# Shaping a minibinder against a ComF family protein

A lone tryptophan sits in a loop at the binding site of this ComF family protein from Candidatus Saccharibacteria, alongside a strand and its flanking helices. The starting 88-residue minibinder pairs its own first strand with that target strand. All structures and outcomes here come from predictions of the interface, not from measurements.

Target: MVDGYKFHSEVASAQVLAELIDLRLGDLPAETVIVPIPTVASHIRERGFDHMLLVAKQLARRRQLTVADRILMRTDNLSQHRLSAPDRRHLISKSLVLSPAYDQPVNDDIPRSVLLLDDIWTTGSTMIRAAGLLKSAGVRHITAVAILTQPQ

Starting binder: EEEDEEEFFKFLDKFEKFDILILAIRQDFFEKIAKKYKDHGGDEEKRKKIIKEFADQNDFFVMRFFNDGDDDDDEDDEEYIFSSIAKR

Modelled complex:
Amino acid sequence: MVDGYKFHSEVASAQVLAELIDLRLGDLPAETVIVPIPTVASHIRERGFDHMLLVAKQLARRRQLTVADRILMRTDNLSQHRLSAPDRRHLISKSLVLSPAYDQPVNDDIPRSVLLLDDIWTTGSTMIRAAGLLKSAGVRHITAVAILTQPQ
Amino acid sequence: EEEDEEEFFKFLDKFEKFDILILAIRQDFFEKIAKKYKDHGGDEEKRKKIIKEFADQNDFFVMRFFNDGDDDDDEDDEEYIFSSIAKR
């Protein structure tokens, strides 16, 4: 397949976003871990990669941080629904769950400080749900970074 | 326009307990910069210059809000507050 060309284009886009975030992002608590909000599975199937994971990896490289991409995950039921845009956003946020490894009251391996990344921000519901899940798993500090691209 | 700002502030209220950084970028500017950035693959100095020139043009908006709490790092941070995310 020719996913290599699309991958290089998406890497460049992710590098730009990471550099812009890095320019504006102040100091972070020590040992902050970057947690990208998982891309919906249908988008991964279309593109062959997870865009937010790419941005997270680029930012982590620049800040010498680690990425934790296994704390949050999505259930795979959204592609079966033909819903209006508001209903889809609600289902998309509800599809976000803690990975089973972290779905317990005490998690010794959970980061204390998380930088949470999302690239779609229409109502904030996904970011709010992600933050709630992370706090329930024991995360103490959350820095939320949202990327909004707007029409001309 | 005022209704869009109200919805945005309601959204920010949901995050009163978190540090929030919102990076708002016009899509046409982002696509131009990403293309230039890609075209200079392997030349880190040119890529840095491209990003700096874009940032200096003030073509994107950044909003920072800090969570409540006793995080000493947040007290000394520079804060950039815009009246709204640009929806134009």
């Amino acid at each position: 397949m020719v996913d290599g060309y699309k991958f290089h284009s998406e890497v460049a886009s992710a590098q730009v976003l990471a550099e812009l975030i890095d320019l504006r992002l102040g100091d972070l608590p020590a040992e902050t871990v970057i947690v990208p909000i998982p891309t919906v599975a249908s988008h991964i199937r279309e593109r062959g990669f997870d865009h937010m994971l790419l941005v997270a990896k680029q930012l982590a490289r620049r800040r010498q941080l680690t990425v934790a991409d296994r704390i949050l995950m999505r259930t795979d039921n959204l592609s079966q629904h033909r819903l209006s845009a508001p209903d889809r956003r609600h289902l998309i946020s509800k599809s976000l769950v803690l990975s089973p490894a972290y779905d317990q009251p005490v998690n010794d391996d959970i980061p204390r400080s998380v930088l949470l990344l999302d690239d779609i921000w229409t109502t904030g519901s996904t970011m709010i749900r992600a933050a709630g899940l992370l706090k329930s798993a024991g995360v103490r500090h959350i820095t939320a970074v949202a990327i909004l691209t707007q029409p001309q | 326009e005022e209704e869009d700002e109200e919805e945005f502030f309601k959204f920010l209220d949901k995050f009163e307990k978190f540090d929030i950084l919102i990076l708002a970028i016009r899509q046409d500017f982002f696509e131009k910069i990403a293309k230039k950035y890609k075209d200079h693959g392997g030349d880190e100095e040119k890529r840095k210059k491209i990003i700096k020139e874009f940032a200096d043009q003030n073509d994107f908006f950044v909003m920072r809000f800090f969570n409540d709490g006793d995080d000493d790092d947040d007290e000394d941070d520079e804060e950039y507050i815009f009246s709204s995310i640009a929806k134009r």

Each design changes binder residues in the parent, the best sequence so far.

## 1. D19E and F30L

Once D19E and F30L are made, the predicted interaction is strengthened, and this design becomes the parent. Strand residue 19 keeps its backbone hydrogen bonds to target I142 and A144. In helix 2, leucine covers target S13, V16 and L17 as phenylalanine did, perhaps fitting more easily, though neither change is isolated.

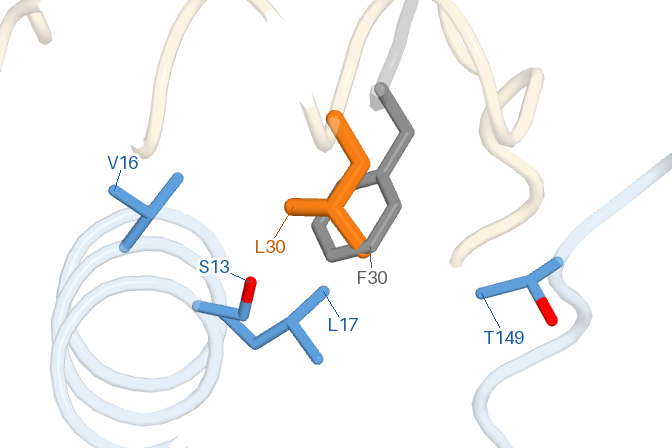
F30L (old side chain gray, new orange) with target S13, V16, L17 and T149 (blue). These views use one predicted model apiece and draw its polar contacts as dashes; the text counts only contacts that most of the models share.

## 2. F8L and R64H

With F8L and R64H present, the binder's hold is expected to loosen, so the parent stays. Residue 8, in helix 1, moves from target W121 to I128. In strand 2, histidine loses arginine's hydrogen bond to the target R24 backbone. Either change could be responsible.

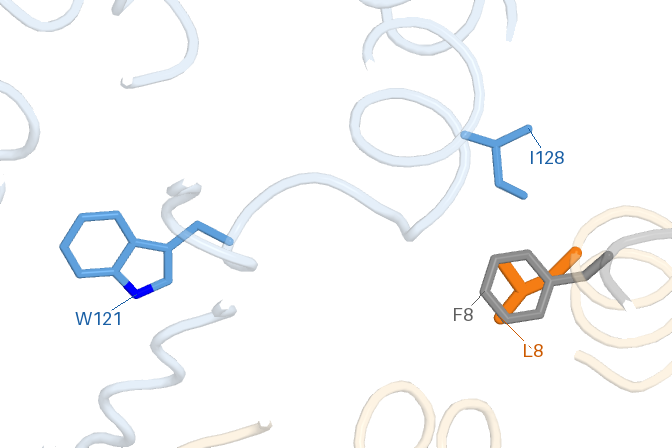
F8L with target W121 and I128.

## 3. A34Y and R64T

Versus the parent, the design with A34Y and R64T is predicted to bind worse and is dropped. Alanine in helix 2 nestles against target A12 and S13; tyrosine keeps only A12, suggesting limited room. Threonine gives up the bond to target R24.

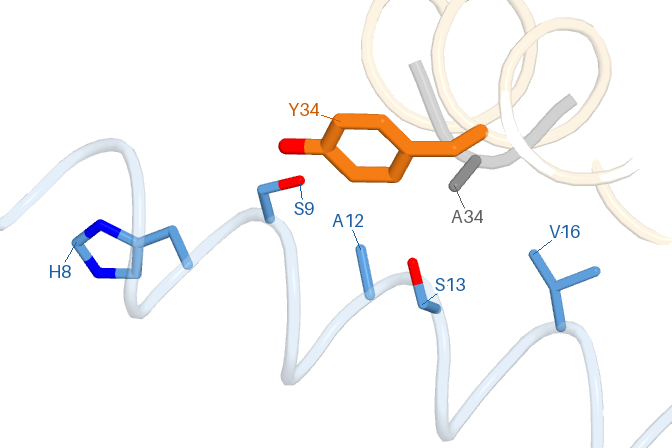
A34Y with target H8, S9, A12, S13 and V16.

## 4. E19F and I25Q

The effect of E19F and I25Q on predicted binding is a large reduction, and the parent stands. The original residues pair with opposite ends of the target strand, at I142 and A144 and at L148 and Q150. The variant cannot be placed reliably, so disrupted pairing is only a possibility.

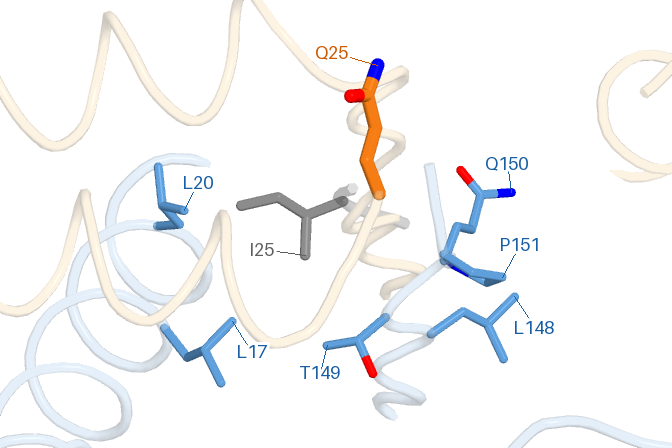
I25Q laid onto the parent's pose, with target L17, L20 and L148 to P151.

## 5. I22V, I25Q and Y37H

Modelled binding after I22V, I25Q and Y37H is far weaker, and none is kept. In the parent, I22 touches target W121 and L148, I25 pairs with the target strand, and Y37 in helix 2 hydrogen-bonds to target E19. No dependable pose emerges to show which matters most.

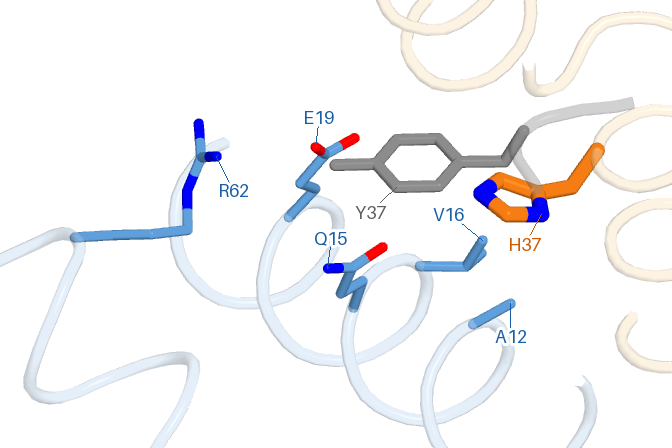
Y37H with target A12, Q15, V16, E19 and R62.

## 6. L21V and L23Y

Once L21V and L23Y are made, the computed interaction is undermined, and the parent remains. Both strand positions keep their backbone bonds, but valine loses leucine's packing against target R24, L25 and V145. Tyrosine adds packing and hydrogen bonds around target I21 to L25, apparently without making up the difference.

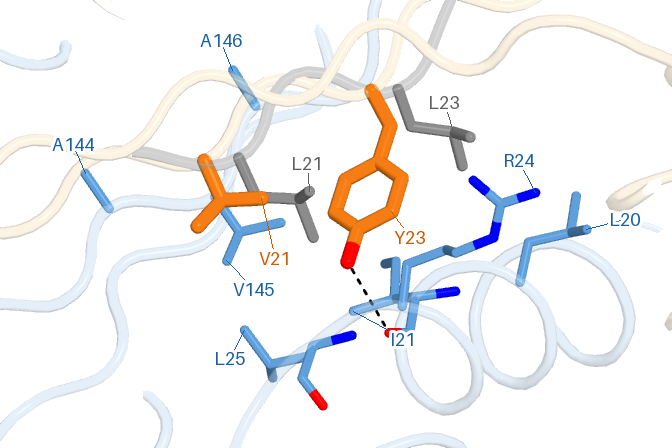
L23Y and L21V with target I21, R24, L25 and V145.

## 7. I25W, A34L and K38M

With I25W, A34L and K38M present, the modelled hold loosens, so they are discarded. Tryptophan reaches from the strand to target L20, while leucine and methionine lie against target A12. Binder L30 and Y37 lose packing on target V16 and E19 respectively, so the added bulk may unseat helix 2.

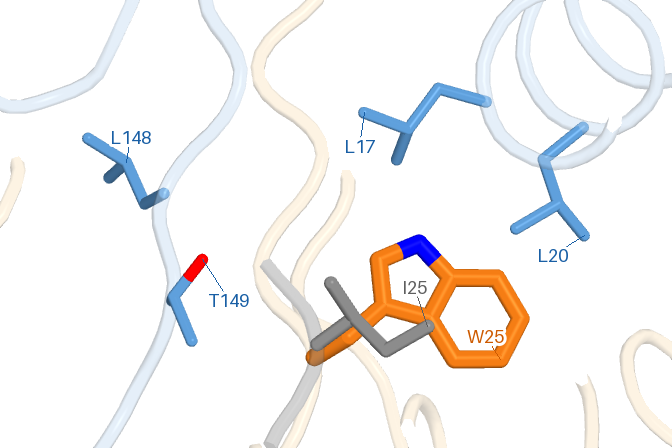
I25W with target L17, L20, L148 and T149.

## 8. E16A, Y37F and F54Y

Versus the parent, E16A, Y37F and F54Y give worse predicted binding and are not retained. Lacking a hydroxyl, F37 cannot hydrogen-bond to target E19. The more polar Y54, in helix 3, leaves target L20. Both losses plausibly contribute; binder residue 16 makes no lasting contact either way.

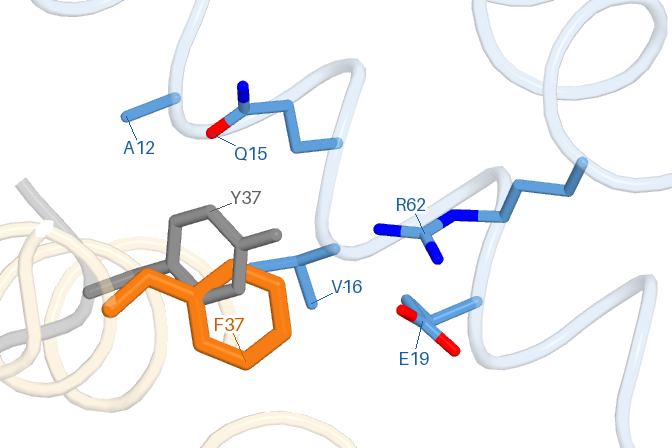
Y37F with target Q15, V16, E19 and R62.

## 9. R26L and F82I

The computed effect of R26L and F82I is a large reduction in binding, leaving the parent in place. There, strand residue R26 only grazes target Q150 and Q152, while F82 in helix 4 rests on target W121. Losing aromatic packing may be costly, but the variant's placement is too uncertain to tell.

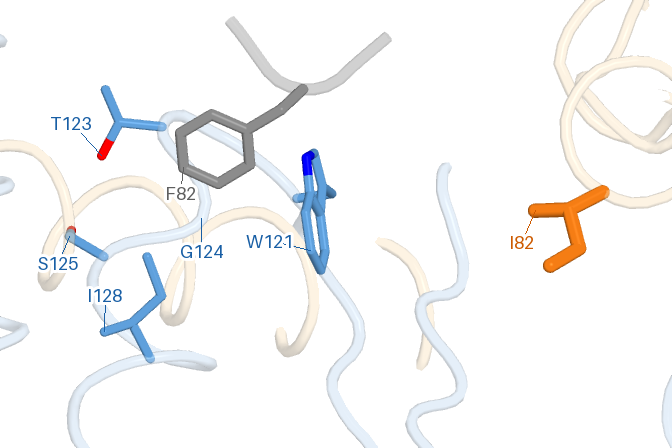
F82I laid onto the parent's pose, with target W121, T123 and I128.

## 10. I33V, R47E and I51T

Predicted binding after I33V, R47E and I51T is weaker, and the parent stays. V33 still touches target V16, and E47 in helix 3 gains a salt bridge to target R62. However, polar T51 now meets the target's hydrophobic L20, and binder Y37 loses target E19, which may outweigh that gain.

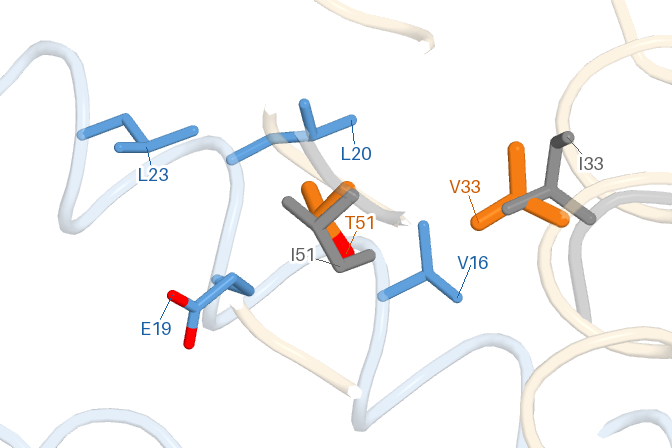
I51T and I33V with target V16, E19, L20 and L23.

## 11. D4N, F11E and I51V

Once D4N, F11E and I51V are made, the modelled interaction is strengthened, giving a new parent. In helix 1, N4 and E11 gain hydrogen bonds to the target backbone at T123 and G132. Residue 51 trades target V16 for L20, as threonine did, but stays nonpolar. Any of these could help.

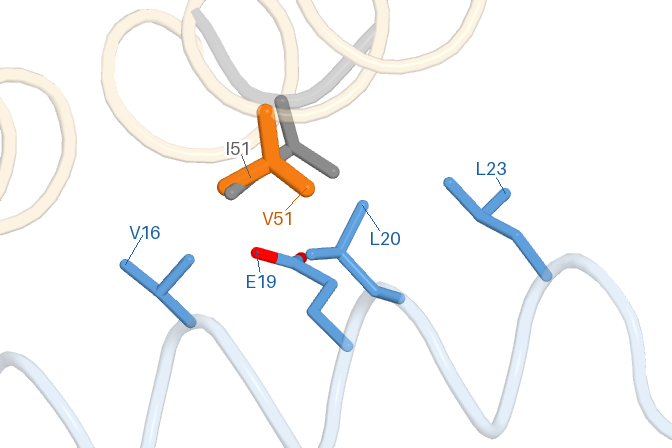
I51V with target V16, E19, L20 and L23.

## 12. L23V and I25Q

With L23V and I25Q present, the hold is predicted to loosen, and both are dropped. The pose shifts, and these positions lose their backbone bonds to target L148 and Q150. Glutamine favors strands less than isoleucine does, which may fray the pairing.

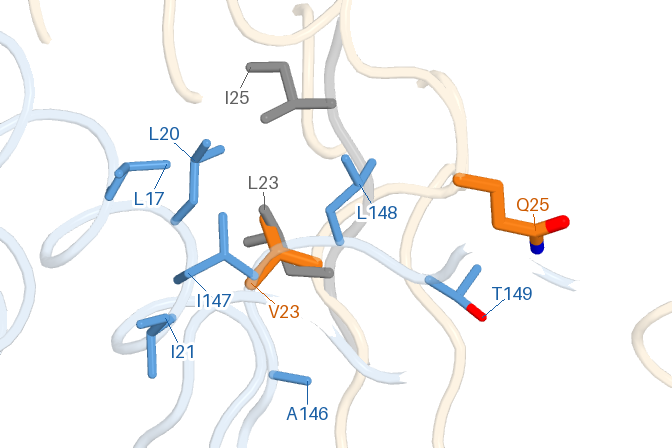
L23V and I25Q with target L20, I21 and A146 to T149.

## 13. N58T and R88V

Versus the parent, the design with N58T and R88V is expected to bind worse and is set aside. Neither loop position had a stable contact, and T58 now merely brushes target R24. Binder N4 and E11 lose their hydrogen bonds, for reasons the local contacts do not explain.

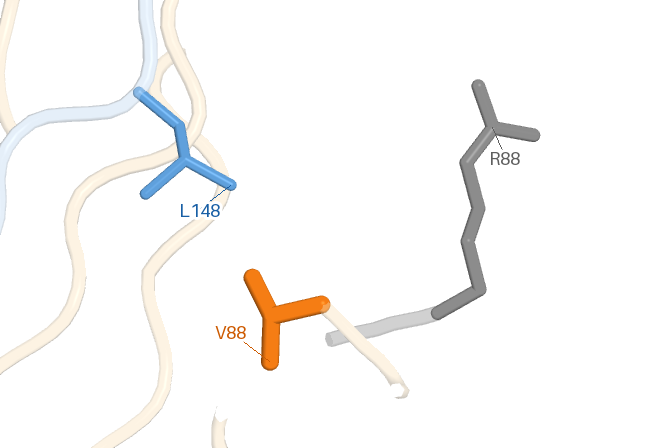
R88V with target L148, the parent laid onto the new pose.

## 14. I25Q and R26S

The effect of I25Q and R26S on modelled binding is a reduction, so the parent remains. The binder shifts, Q25 lacks the backbone bonds to target L148 and Q150, and the short serine loses arginine's contact with target Q152. Again, the strand's end appears to fray.

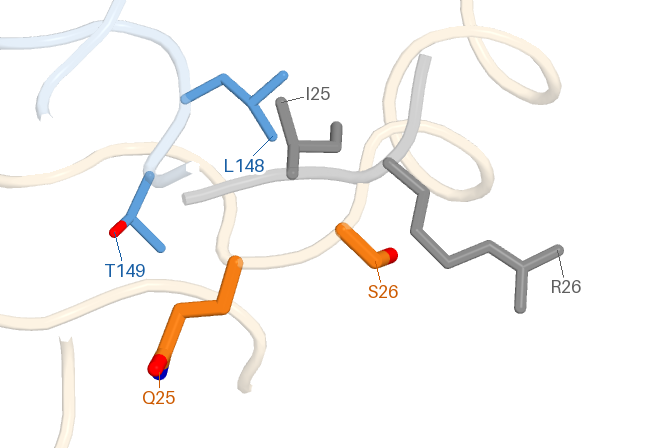
I25Q and R26S with target L148 and T149, the parent laid onto the new pose.

## 15. F15Y and Y37H

Computed binding after F15Y and Y37H is far weaker, and neither is kept. The parent's F15, in helix 1, lies among target A131, V139 and I142, where a hydroxyl may be unwelcome. Its Y37 hydrogen-bonds to target R62, possibly beyond histidine's reach. Without a reliable pose, both explanations are tentative.

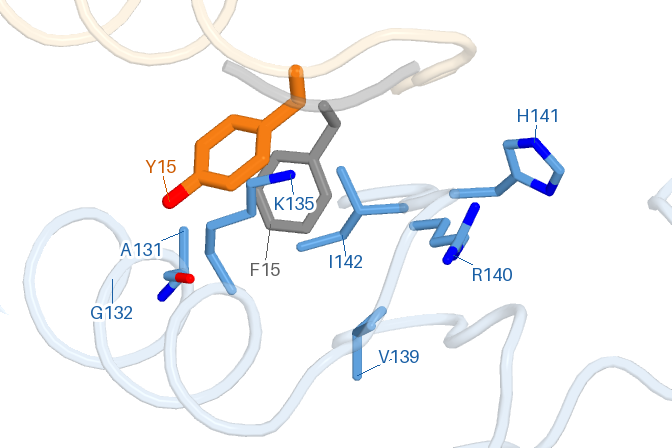
F15Y laid onto the parent's pose, with target A131, K135, V139 and I142.

## 16. F8L and R64A

Once F8L and R64A are made, the predicted interaction is strengthened, and both are kept. L8 loses phenylalanine's packing on target W121, M127 and I128, and A64 loses the bond to target R24. The gain may come from a shifted pose, in which binder F18, I20 and L23 pick up target A131, A144 and L17. Since F8L fared worse with R64H in an earlier parent, context seems to matter.

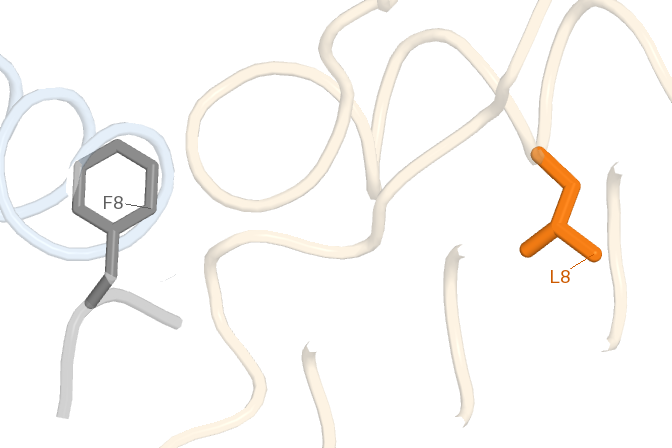
F8L, with the parent laid onto the new pose.

## What the target favors

Design 16 is the best overall and is predicted to bind far better than the start. It carries D4N, F8L, F11E, D19E, F30L, I51V and R64A.

Final binder: EEENEEELFKELDKFEKFEILILAIRQDFLEKIAKKYKDHGGDEEKRKKIVKEFADQNDFFVMAFFNDGDDDDDEDDEEYIFSSIAKR

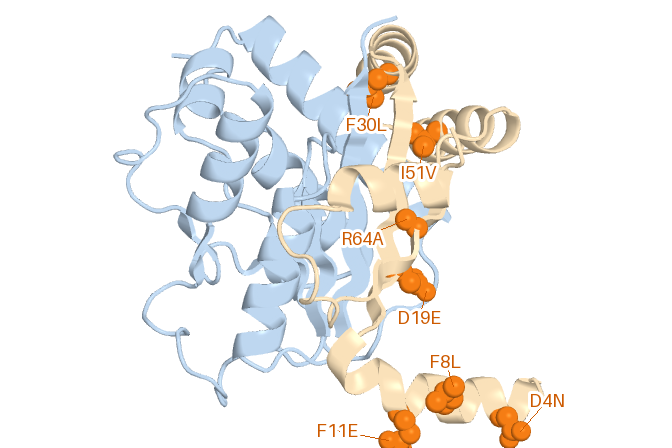
The final complex, with the target pale blue, the binder pale orange and changed side chains as orange spheres.

The predictions favor a hydrophobic binder strand, with L21, L23 and I25 pairing along target A144 to Q150. Binder I20, I22 and F66 supply nonpolar cover for target W121, and binder F18 rests on target A131 and I142. Against the target helix spanning A12 to L20, the favored binder places aliphatic L30 and V51, small A34, and Y37, which both packs and hydrogen-bonds.

The predictions disfavor glutamine at binder position 25 in every combination tried. Designs that enlarge A34, replace Y37 or F82, or add hydroxyls at 15, 23, 51 or 54 also fare worse, although none of these changes is tested alone.